Redesigning a minibinder against a DUF306 domain-containing protein from Leucobacter

Our target is a DUF306 domain-containing protein from Leucobacter, and the binder is a 70-residue minibinder.

Target sequence: MIEQADVVGTWFSDEQGKPTLTFDDSGKVSGTDGCNGIGSTYAIDGDRVRIKSFVSTMMGCPGVDDWLRGVREVRLSGDELLVFNSSGDEIGTLQREA

Starting binder: GLSREEKIKKIDEYAEAIRKHREENGPLEKYEHMFNILVGIWKGNSPDMFDDEQIDFLYDTFKEIYEAIQ

Computed backbone of the complex, before any changes:
């Protein structure tokens, strides 16, 4: 089971663009896919965190892999978040910011 | 409830009030990062770019921030 307190905070990937998600304690999530700002809501569903489709800007950033904008679900695995798209495919991982 | 057009107007009003609060009182503490991201998204797009669910998200979120800084 995941508690909201387990996900609240900031999670990132150490790659160009520094994709980042910040989960707040009111059910909002915001950040960047490395190129565009993104924002949505989230809800805890058992051992999964479900994320609605994001609002975002629509810029292009050569050299940045904007994979994180595909996020629809995350799961906590140790000190990492595993990130999944709408098809249930794992598309990346994020690490907790200290 | 409010119509889509009414929510769009309220988003503009809340964003401006929050911006003025930040100018007068400094960073928004826990909301500062989220507000910067979301206001950038809002101002970087025409409202027509958002569906009703996305408008609801922006409306609810800016309203929450506005009420928290009262």
């Amino acid at each position: 089971m995941i508690e909201q307190a387990d996900v609240v905070g900031t999670w990132f990937s150490d790659e160009q663009g520094k994709p980042t998600l910040t989960f707040d304690d009111s059910g909002k999530v915001s950040g960047t896919d490395g190129c565009n700002g993104i924002g949505s809501t989230y809800a805890i569903d058992g051992d999964r965190v479900r994320i609605k489709s994001f609002v975002s800007t629509m810029m292009g950033c050569p050299g940045v892999d904007d994979w994180l904008r595909g996020v629809r679900e995350v799961r906590l695995s140790g000190d990492e978040l595993l990130v999944f798209n709408s098809s249930g495919d794992e598309i990346g991982t994020l690490q907790r910011e200290a | 409830g409010l119509s889509r057009e009414e929510k769009i107007k309220k988003i503009d009003e809340y964003a401006e009030a929050i911006r003025k609060h930040r100018e007068e009182n400094g960073p928004l503490e826990k909301y500062e990062h989220m507000f910067n991201i979301l206001v950038g998204i809002w101002k970087g797009n025409s409202p027509d770019m958002f569906d009703d669910e996305q408008i609801d998200f922006l409306y609810d979120t800016f309203k929450e921030i506005y009420e928290a800084i009262q």

Every structure and every binding effect I describe was computed, not measured in a laboratory.

The first candidate carried p.Leu38Arg + p.Leu58Phe + p.Glu64Tyr. In the starting design, binder Leu38, on the second helix, lightly touched target Gly39 and Val55, and Leu58, on the third, brushed Val55. Glu64, further along the third helix, hydrogen-bonded to target Ser26 and formed a salt bridge with Lys28. Predicted affinity decreased sharply, and the starting design remained the incumbent. The model no longer placed the binder with any confidence, so there were no new contacts to read. Losing the negative charge opposite Lys28 may have contributed, but the three changes cannot be separated.

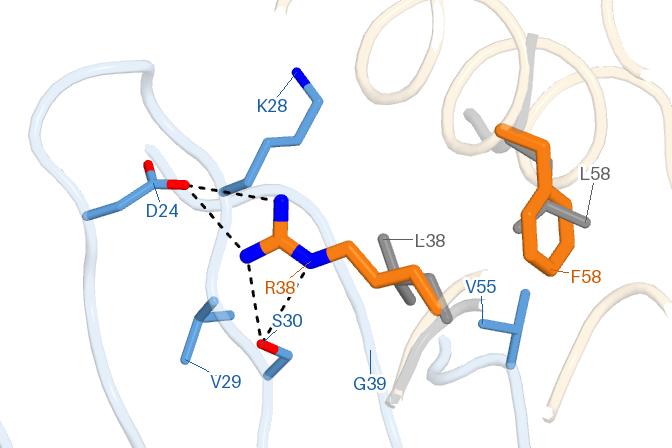
p.Leu38Arg and p.Leu58Phe near target Lys28, Gly39 and Val55, with the old side chains in gray, the new ones in orange and the target's residues in blue. Each close-up shows one of several predicted models, with close polar atoms joined by dashes; the text follows the consensus of the predictions, so the two can differ.

Next came p.Ile41Glu + p.Glu53Tyr + p.Phe57Leu. Binder Ile41, on the second helix, lay against target Gly37, Ile38, Val55 and Ser56. On the third helix, Glu53 paired with Lys52, while Phe57 covered Lys28, Gly39, Ser40, Thr41 and Val55. The modelled interface deteriorated badly, and the incumbent stood. Again no reliable placement emerged. A charged glutamate is a poor replacement for isoleucine beside Ile38 and Val55, which is a plausible part of the loss.

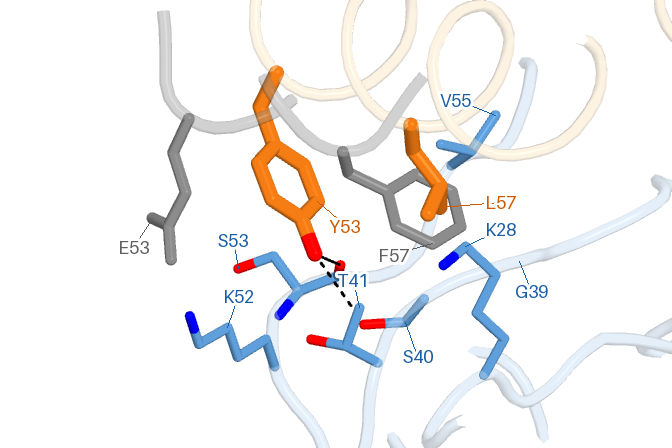
p.Phe57Leu and p.Glu53Tyr, shown with target Lys28, Gly39, Ser40, Thr41, Lys52, Ser53 and Val55.

The third candidate combined p.Met34Arg + p.Glu53Asn + p.Thr61Leu. Met34 on the second helix and Thr61 on the third both rested against target Lys28, and Glu53 held its salt bridge with Lys52. Together the changes were predicted to destabilize the complex severely, so none was kept. The new side chains had no trustworthy positions. One likely problem is charge: Arg34 would bring a second positive group towards Lys28.

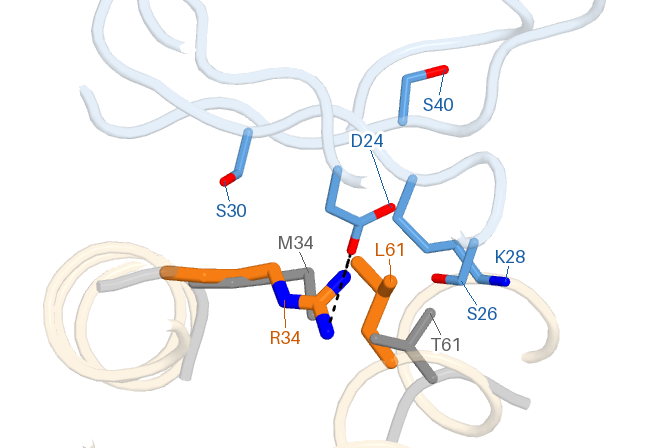
p.Met34Arg and p.Thr61Leu, shown with target Asp24, Ser26, Lys28, Ser30 and Ser40.

We then looked at p.Ile41Tyr + p.Gln54Val + p.Phe57Asn. Ile41 and Phe57 made the broad contacts already described. Gln54, on the third helix, hydrogen-bonded to the backbone of target Phe54 and also lay against Val55. Predicted affinity fell a long way, leaving the incumbent unchanged, and the binder's placement was lost. Asparagine is smaller and more polar than phenylalanine, so it probably could not replace that broad aromatic contact; the other two changes may have done harm as well.

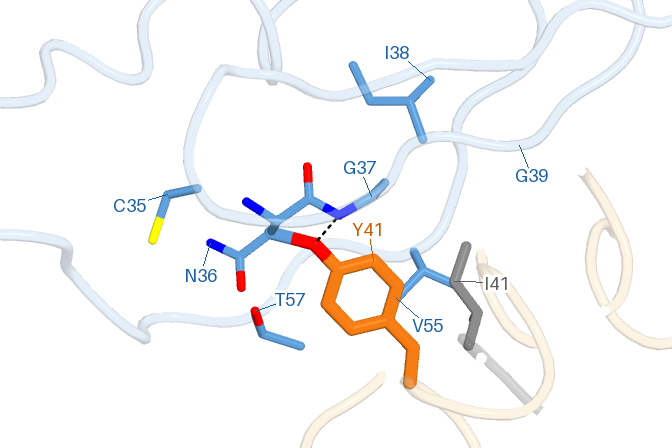
p.Ile41Tyr beside target Cys35, Asn36, Gly37, Ile38, Gly39, Val55 and Thr57.

A two-change candidate followed, p.Lys30Gln + p.Phe57Lys. Binder Lys30, in the loop before the second helix, paired with target Asp25; Phe57 was still the large aromatic contact on the third helix. The modelled interface deteriorated severely, and neither change was carried forward. With no confident arrangement, the contacts cannot divide the blame. Still, Lys57 would put positive charge near target Lys28 where an aromatic ring had been, and that probably hurt.

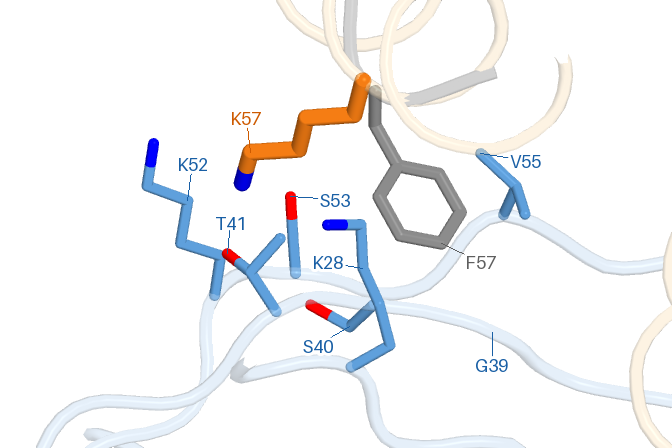
p.Phe57Lys laid onto the earlier design's pose, with target Lys28, Gly39, Ser40, Thr41, Lys52, Ser53 and Val55.

The sixth candidate paired p.Ile37Glu + p.Asn45Arg. Ile37, on the second helix, sat against target Ser30, Gly31 and Gly37. Asn45, in the loop after that helix, hydrogen-bonded to the backbone of Ser56. This pair was predicted to destabilize the complex strongly, and the incumbent stayed in place. No dependable interface remained to inspect. Exchanging a greasy side chain for a charged one at position 37 is a reasonable suspect, though Arg45 was never tested apart from it.

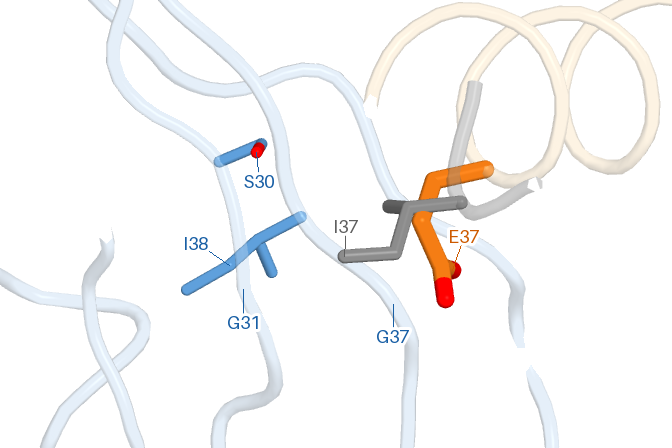
p.Ile37Glu, shown with target Ser30, Gly31, Gly37 and Ile38.

In p.Phe50Arg + p.Glu53Val, the first residue lies in the loop before the third helix, where Phe50 touched target Val55. Glu53 supplied the salt bridge to Lys52. Predicted affinity was essentially unchanged, so the incumbent was retained. Arg50 found no lasting partner and Val53 only grazed Val55. Gln54 lost its hydrogen bond to the Phe54 backbone, while Asn45 gained contact with Thr57. The original contacts at 50 and 53 may therefore contribute little, or their loss may have been offset.

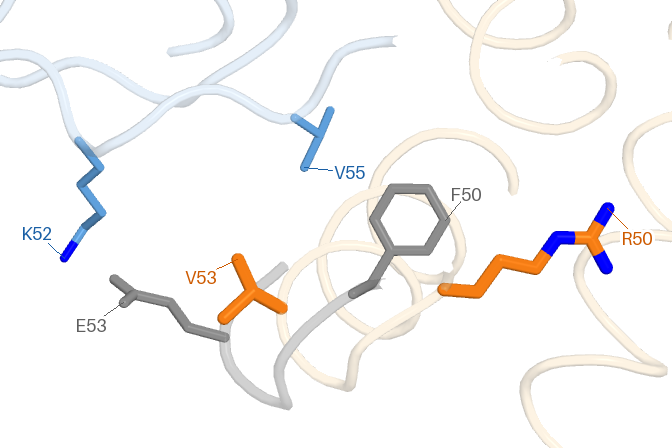
p.Glu53Val and p.Phe50Arg, shown with target Lys52 and Val55.

The next candidate brought p.Tyr31Lys + p.Asn45Gln + p.Glu64Leu. Tyr31, in the loop before the second helix, had no steady target contact. Asn45 held the Ser56 backbone, and Glu64 engaged Ser26 and Lys28. The modelled interface improved plainly, and all three changes entered the new incumbent. Lys31 formed a salt bridge with target Asp24 and a hydrogen bond with Ser26; Gln45 kept the Ser56 backbone bond; Leu64 made only light contact with Ser26 and Lys28. Salt bridges from Lys30 to Asp25 and from Glu53 to Lys52 disappeared. The new charge pairing at 31 probably helped, but its share is unknown.

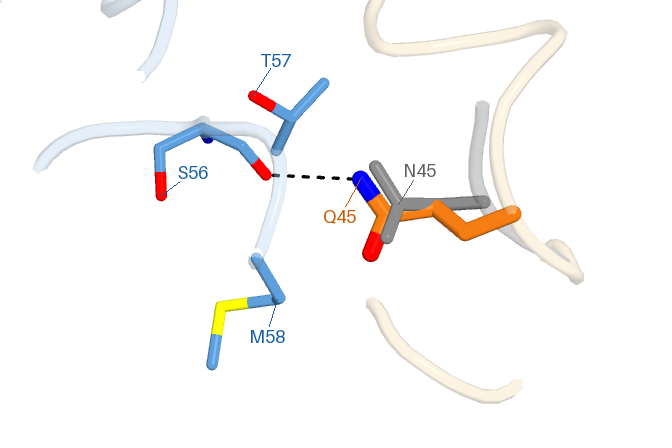
p.Asn45Gln, shown with target Ser56, Thr57 and Met58.

On that background we placed p.Glu32Asp + p.Leu38Ile + p.Gly44Ser, all on the second helix. Glu32 and Gly44 had no steady target contacts, and Leu38 lightly touched Gly39 and Val55. The set was predicted to stabilize the complex, a plain gain, and all three changes were kept. Ser44 now rested against target Thr57, Ile38 touched only Gly39, and Asp32 remained without a partner. Some contacts elsewhere vanished, including Phe57 with Thr41. Ser44's new contact may have helped, but the contacts do not fully explain the gain.

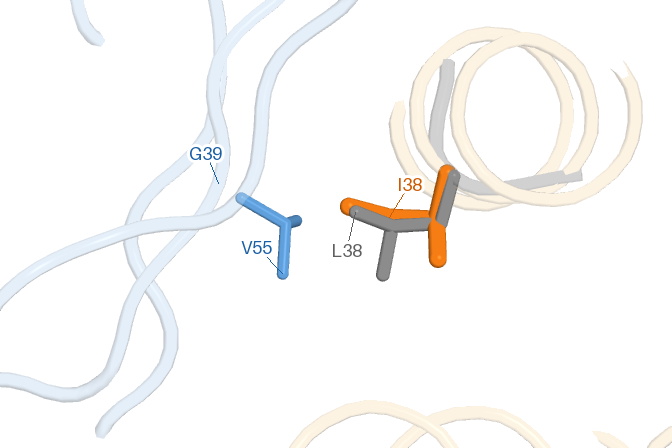
p.Leu38Ile, shown with target Gly39 and Val55.

The tenth candidate joined p.Gly40Asp + p.Phe50His. Gly40, on the second helix, made slight contact with target Thr57, and Phe50 lay against Val55. Predicted affinity dropped heavily, and the incumbent was left as it was. The binder shifted in the model: Asp40 had no steady contact, His50 only skimmed Val55, and Lys31 lost its salt bridge with Asp24. Ile37 also left Ser30 and Gly31. The loss of that charge pair fits the decline, although we cannot say which change caused the shift.

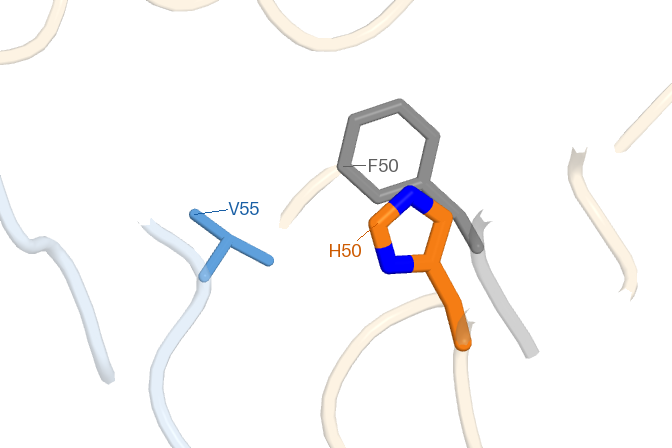
p.Phe50His, shown with target Val55.

Then came p.Lys31Pro + p.Ile37Leu + p.Phe57Tyr. In the incumbent, Lys31 engaged Asp24 and Ser26, Ile37 lay against Ser30, Gly31 and Gly37, and Phe57 covered Gly39, Ser40 and Val55. The modelled interface deteriorated greatly, so nothing was carried forward. Pro31 had no steady contact, and Leu37 kept only Gly37. Tyr57 actually touched more of the target, adding Lys28 and Thr41. Proline cannot supply lysine's positive charge, a likely cost that the wider tyrosine contact did not repay.

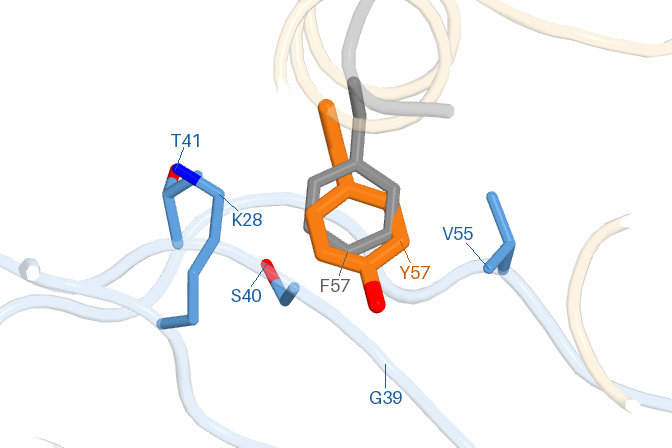
p.Phe57Tyr, shown with target Lys28, Gly39, Ser40, Thr41 and Val55.

Another candidate changed three greasy residues, p.Ile37Ser + p.Ile41Phe + p.Phe50Ile. Ile37 had its usual contacts with Ser30, Gly31 and Gly37. Ile41 now reached Thr57 as well as Gly37, Ile38, Val55 and Ser56, and Phe50 met Val55. A large fall in predicted affinity followed, and the incumbent survived. No confident placement was recovered. Serine offers much less greasy surface than isoleucine at 37, and the larger phenylalanine at 41 may have fitted poorly; the test does not separate them.

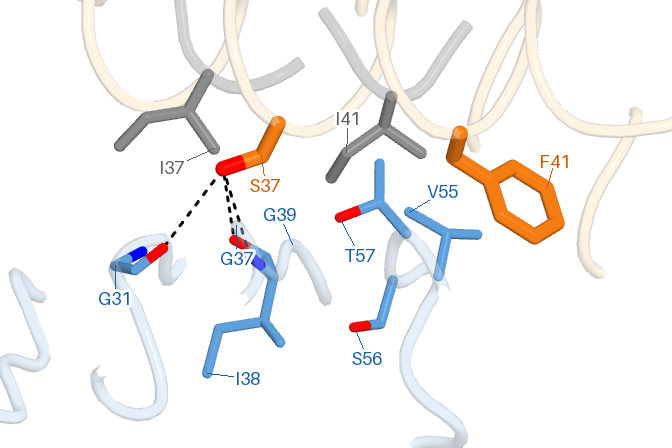
p.Ile41Phe and p.Ile37Ser, shown with target Gly31, Gly37, Ile38, Gly39, Val55, Ser56 and Thr57.

The following candidate held p.Ile37Val + p.Gln45Asp + p.Gln54Asn. Ile37 was as before, Gln45 bonded to the Ser56 backbone, and Gln54 bonded to the Phe54 backbone while touching Val55. The combination was predicted to destabilize the complex markedly, and it was set aside. Val37 lost Gly31, Asp45 lost its steady contact, and Asn54 kept only Val55. The shorter, charged aspartate probably could not replace Gln45, but the loss at 37 may matter too.

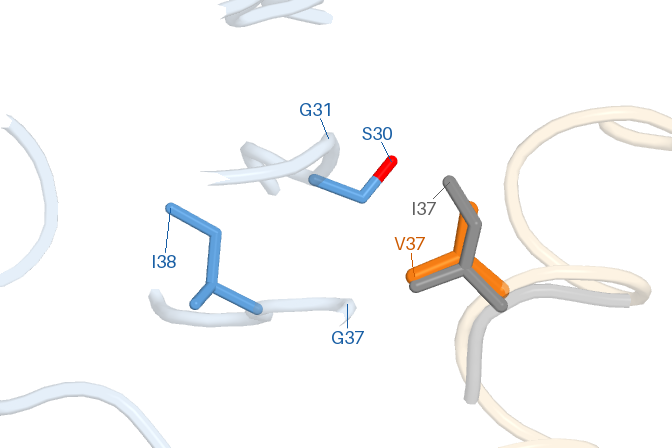
p.Ile37Val, shown with target Ser30, Gly31, Gly37 and Ile38.

A closely related pair was p.Gln45Arg + p.Gln54Asn, starting from those same two glutamine contacts. Predicted affinity held level, and the incumbent was not replaced. Arg45 preserved the hydrogen bond to the Ser56 backbone and added contact with Met58. Asn54 again kept Val55 without the Phe54 backbone bond. Arginine's length and polarity probably let it do glutamine's job here. The result also suggests that Asn54 alone was not what sank the previous candidate.

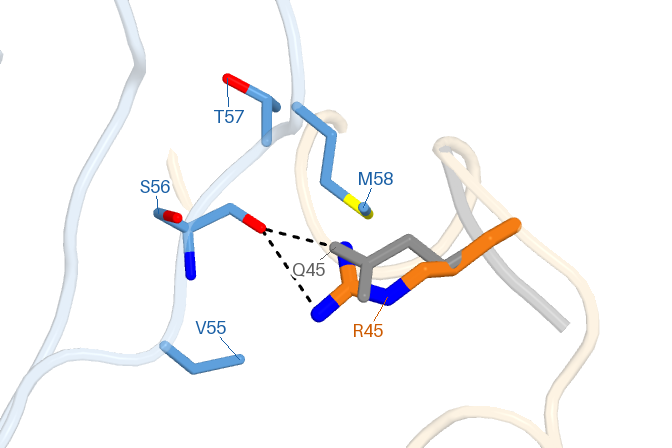
p.Gln45Arg, shown with target Val55, Ser56, Thr57 and Met58.

We went on to p.Lys31Arg + p.Gly40Asn. Lys31 carried the salt bridge to Asp24 and the hydrogen bond to Ser26; Gly40 lightly touched Thr57. The modelled interface improved plainly, and both changes joined the incumbent. Arg31 formed salt bridges with both Asp24 and Asp25, while Asn40 kept the same light touch on Thr57. Reaching two acidic residues instead of one is the likeliest benefit, though Asn40 could have contributed.

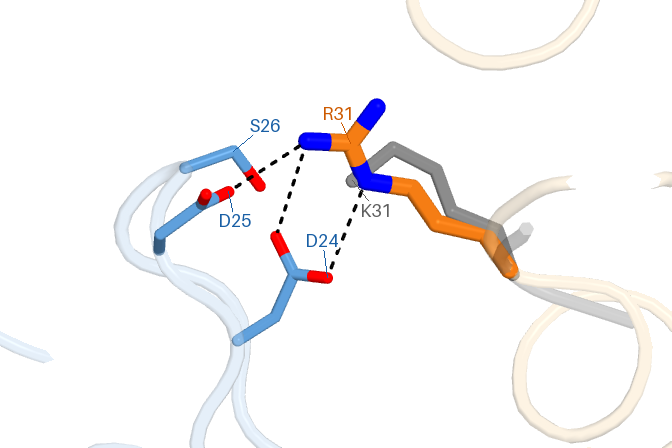
p.Lys31Arg, shown with target Asp24, Asp25 and Ser26.

The last candidate was p.Met34Ser + p.Ile41Asn. Met34 rested on target Lys28, and Ile41 lay among Gly37, Ile38, Val55, Ser56 and Thr57. Predicted affinity decreased drastically, and neither change was kept. The model gave no reliable placement. Both replacements are smaller and more polar, so lost greasy contact is the natural suspicion, without a way to apportion it.

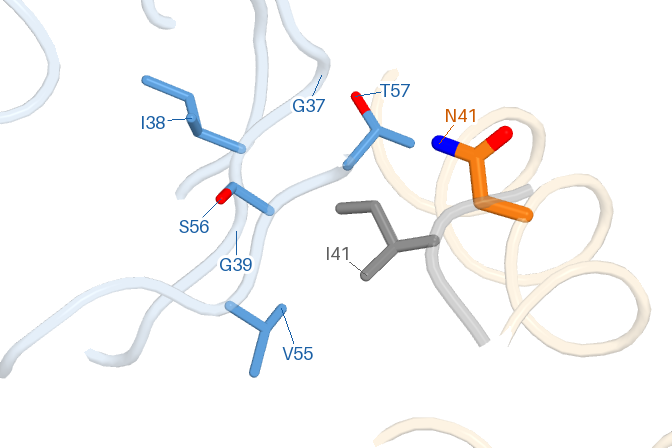
p.Ile41Asn laid onto the earlier design's pose, with target Gly37, Ile38, Gly39, Val55, Ser56 and Thr57.

That leaves the candidate with Arg31 and Asn40 as the overall best, with a large predicted improvement over the starting design. It also carries Asp32, Ile38, Ser44, Gln45 and Leu64.

Final binder: GLSREEKIKKIDEYAEAIRKHREENGPLEKRDHMFNIIVNIWKSQSPDMFDDEQIDFLYDTFKLIYEAIQ

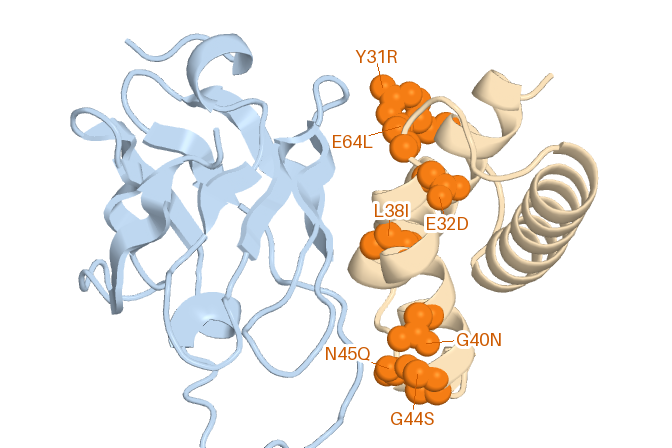
The whole final complex, with the target in pale blue, the binder in pale orange and the side chains that differ from the start as orange spheres.

So what do the predictions favor against this target? First, a greasy centre. Keep isoleucine at binder positions 37 and 41, facing the target's Gly37 region and, from 41, Ile38 and Val55. Keep phenylalanine at 57, across Gly39, Ser40 and Val55. Every replacement tried at these three positions came with a large predicted loss, even the conservative ones, but always alongside other changes. Met34, against target Lys28, deserves the same caution: arginine and serine both appeared in losing combinations.

Second, put positive charge at position 31, opposite target Asp24 and Asp25. Lysine and then arginine arrived with predicted gains; proline arrived with a loss. At 45, favor a side chain that can hold the Ser56 backbone: glutamine did so in the best design, and arginine did so at no predicted cost. Aspartate lost that contact in a losing combination.

The edges look more forgiving. Changing Phe50 and Glu53 together to arginine and valine cost nothing in the prediction, though other replacements there appeared in losing sets. Asparagine at 54 was tolerated alongside Arg45. Leucine at 64 came with a gain, so the original glutamate was not essential. Above all, avoid placing charge or small polar groups in the greasy centre, and avoid giving up the positive charge at 31.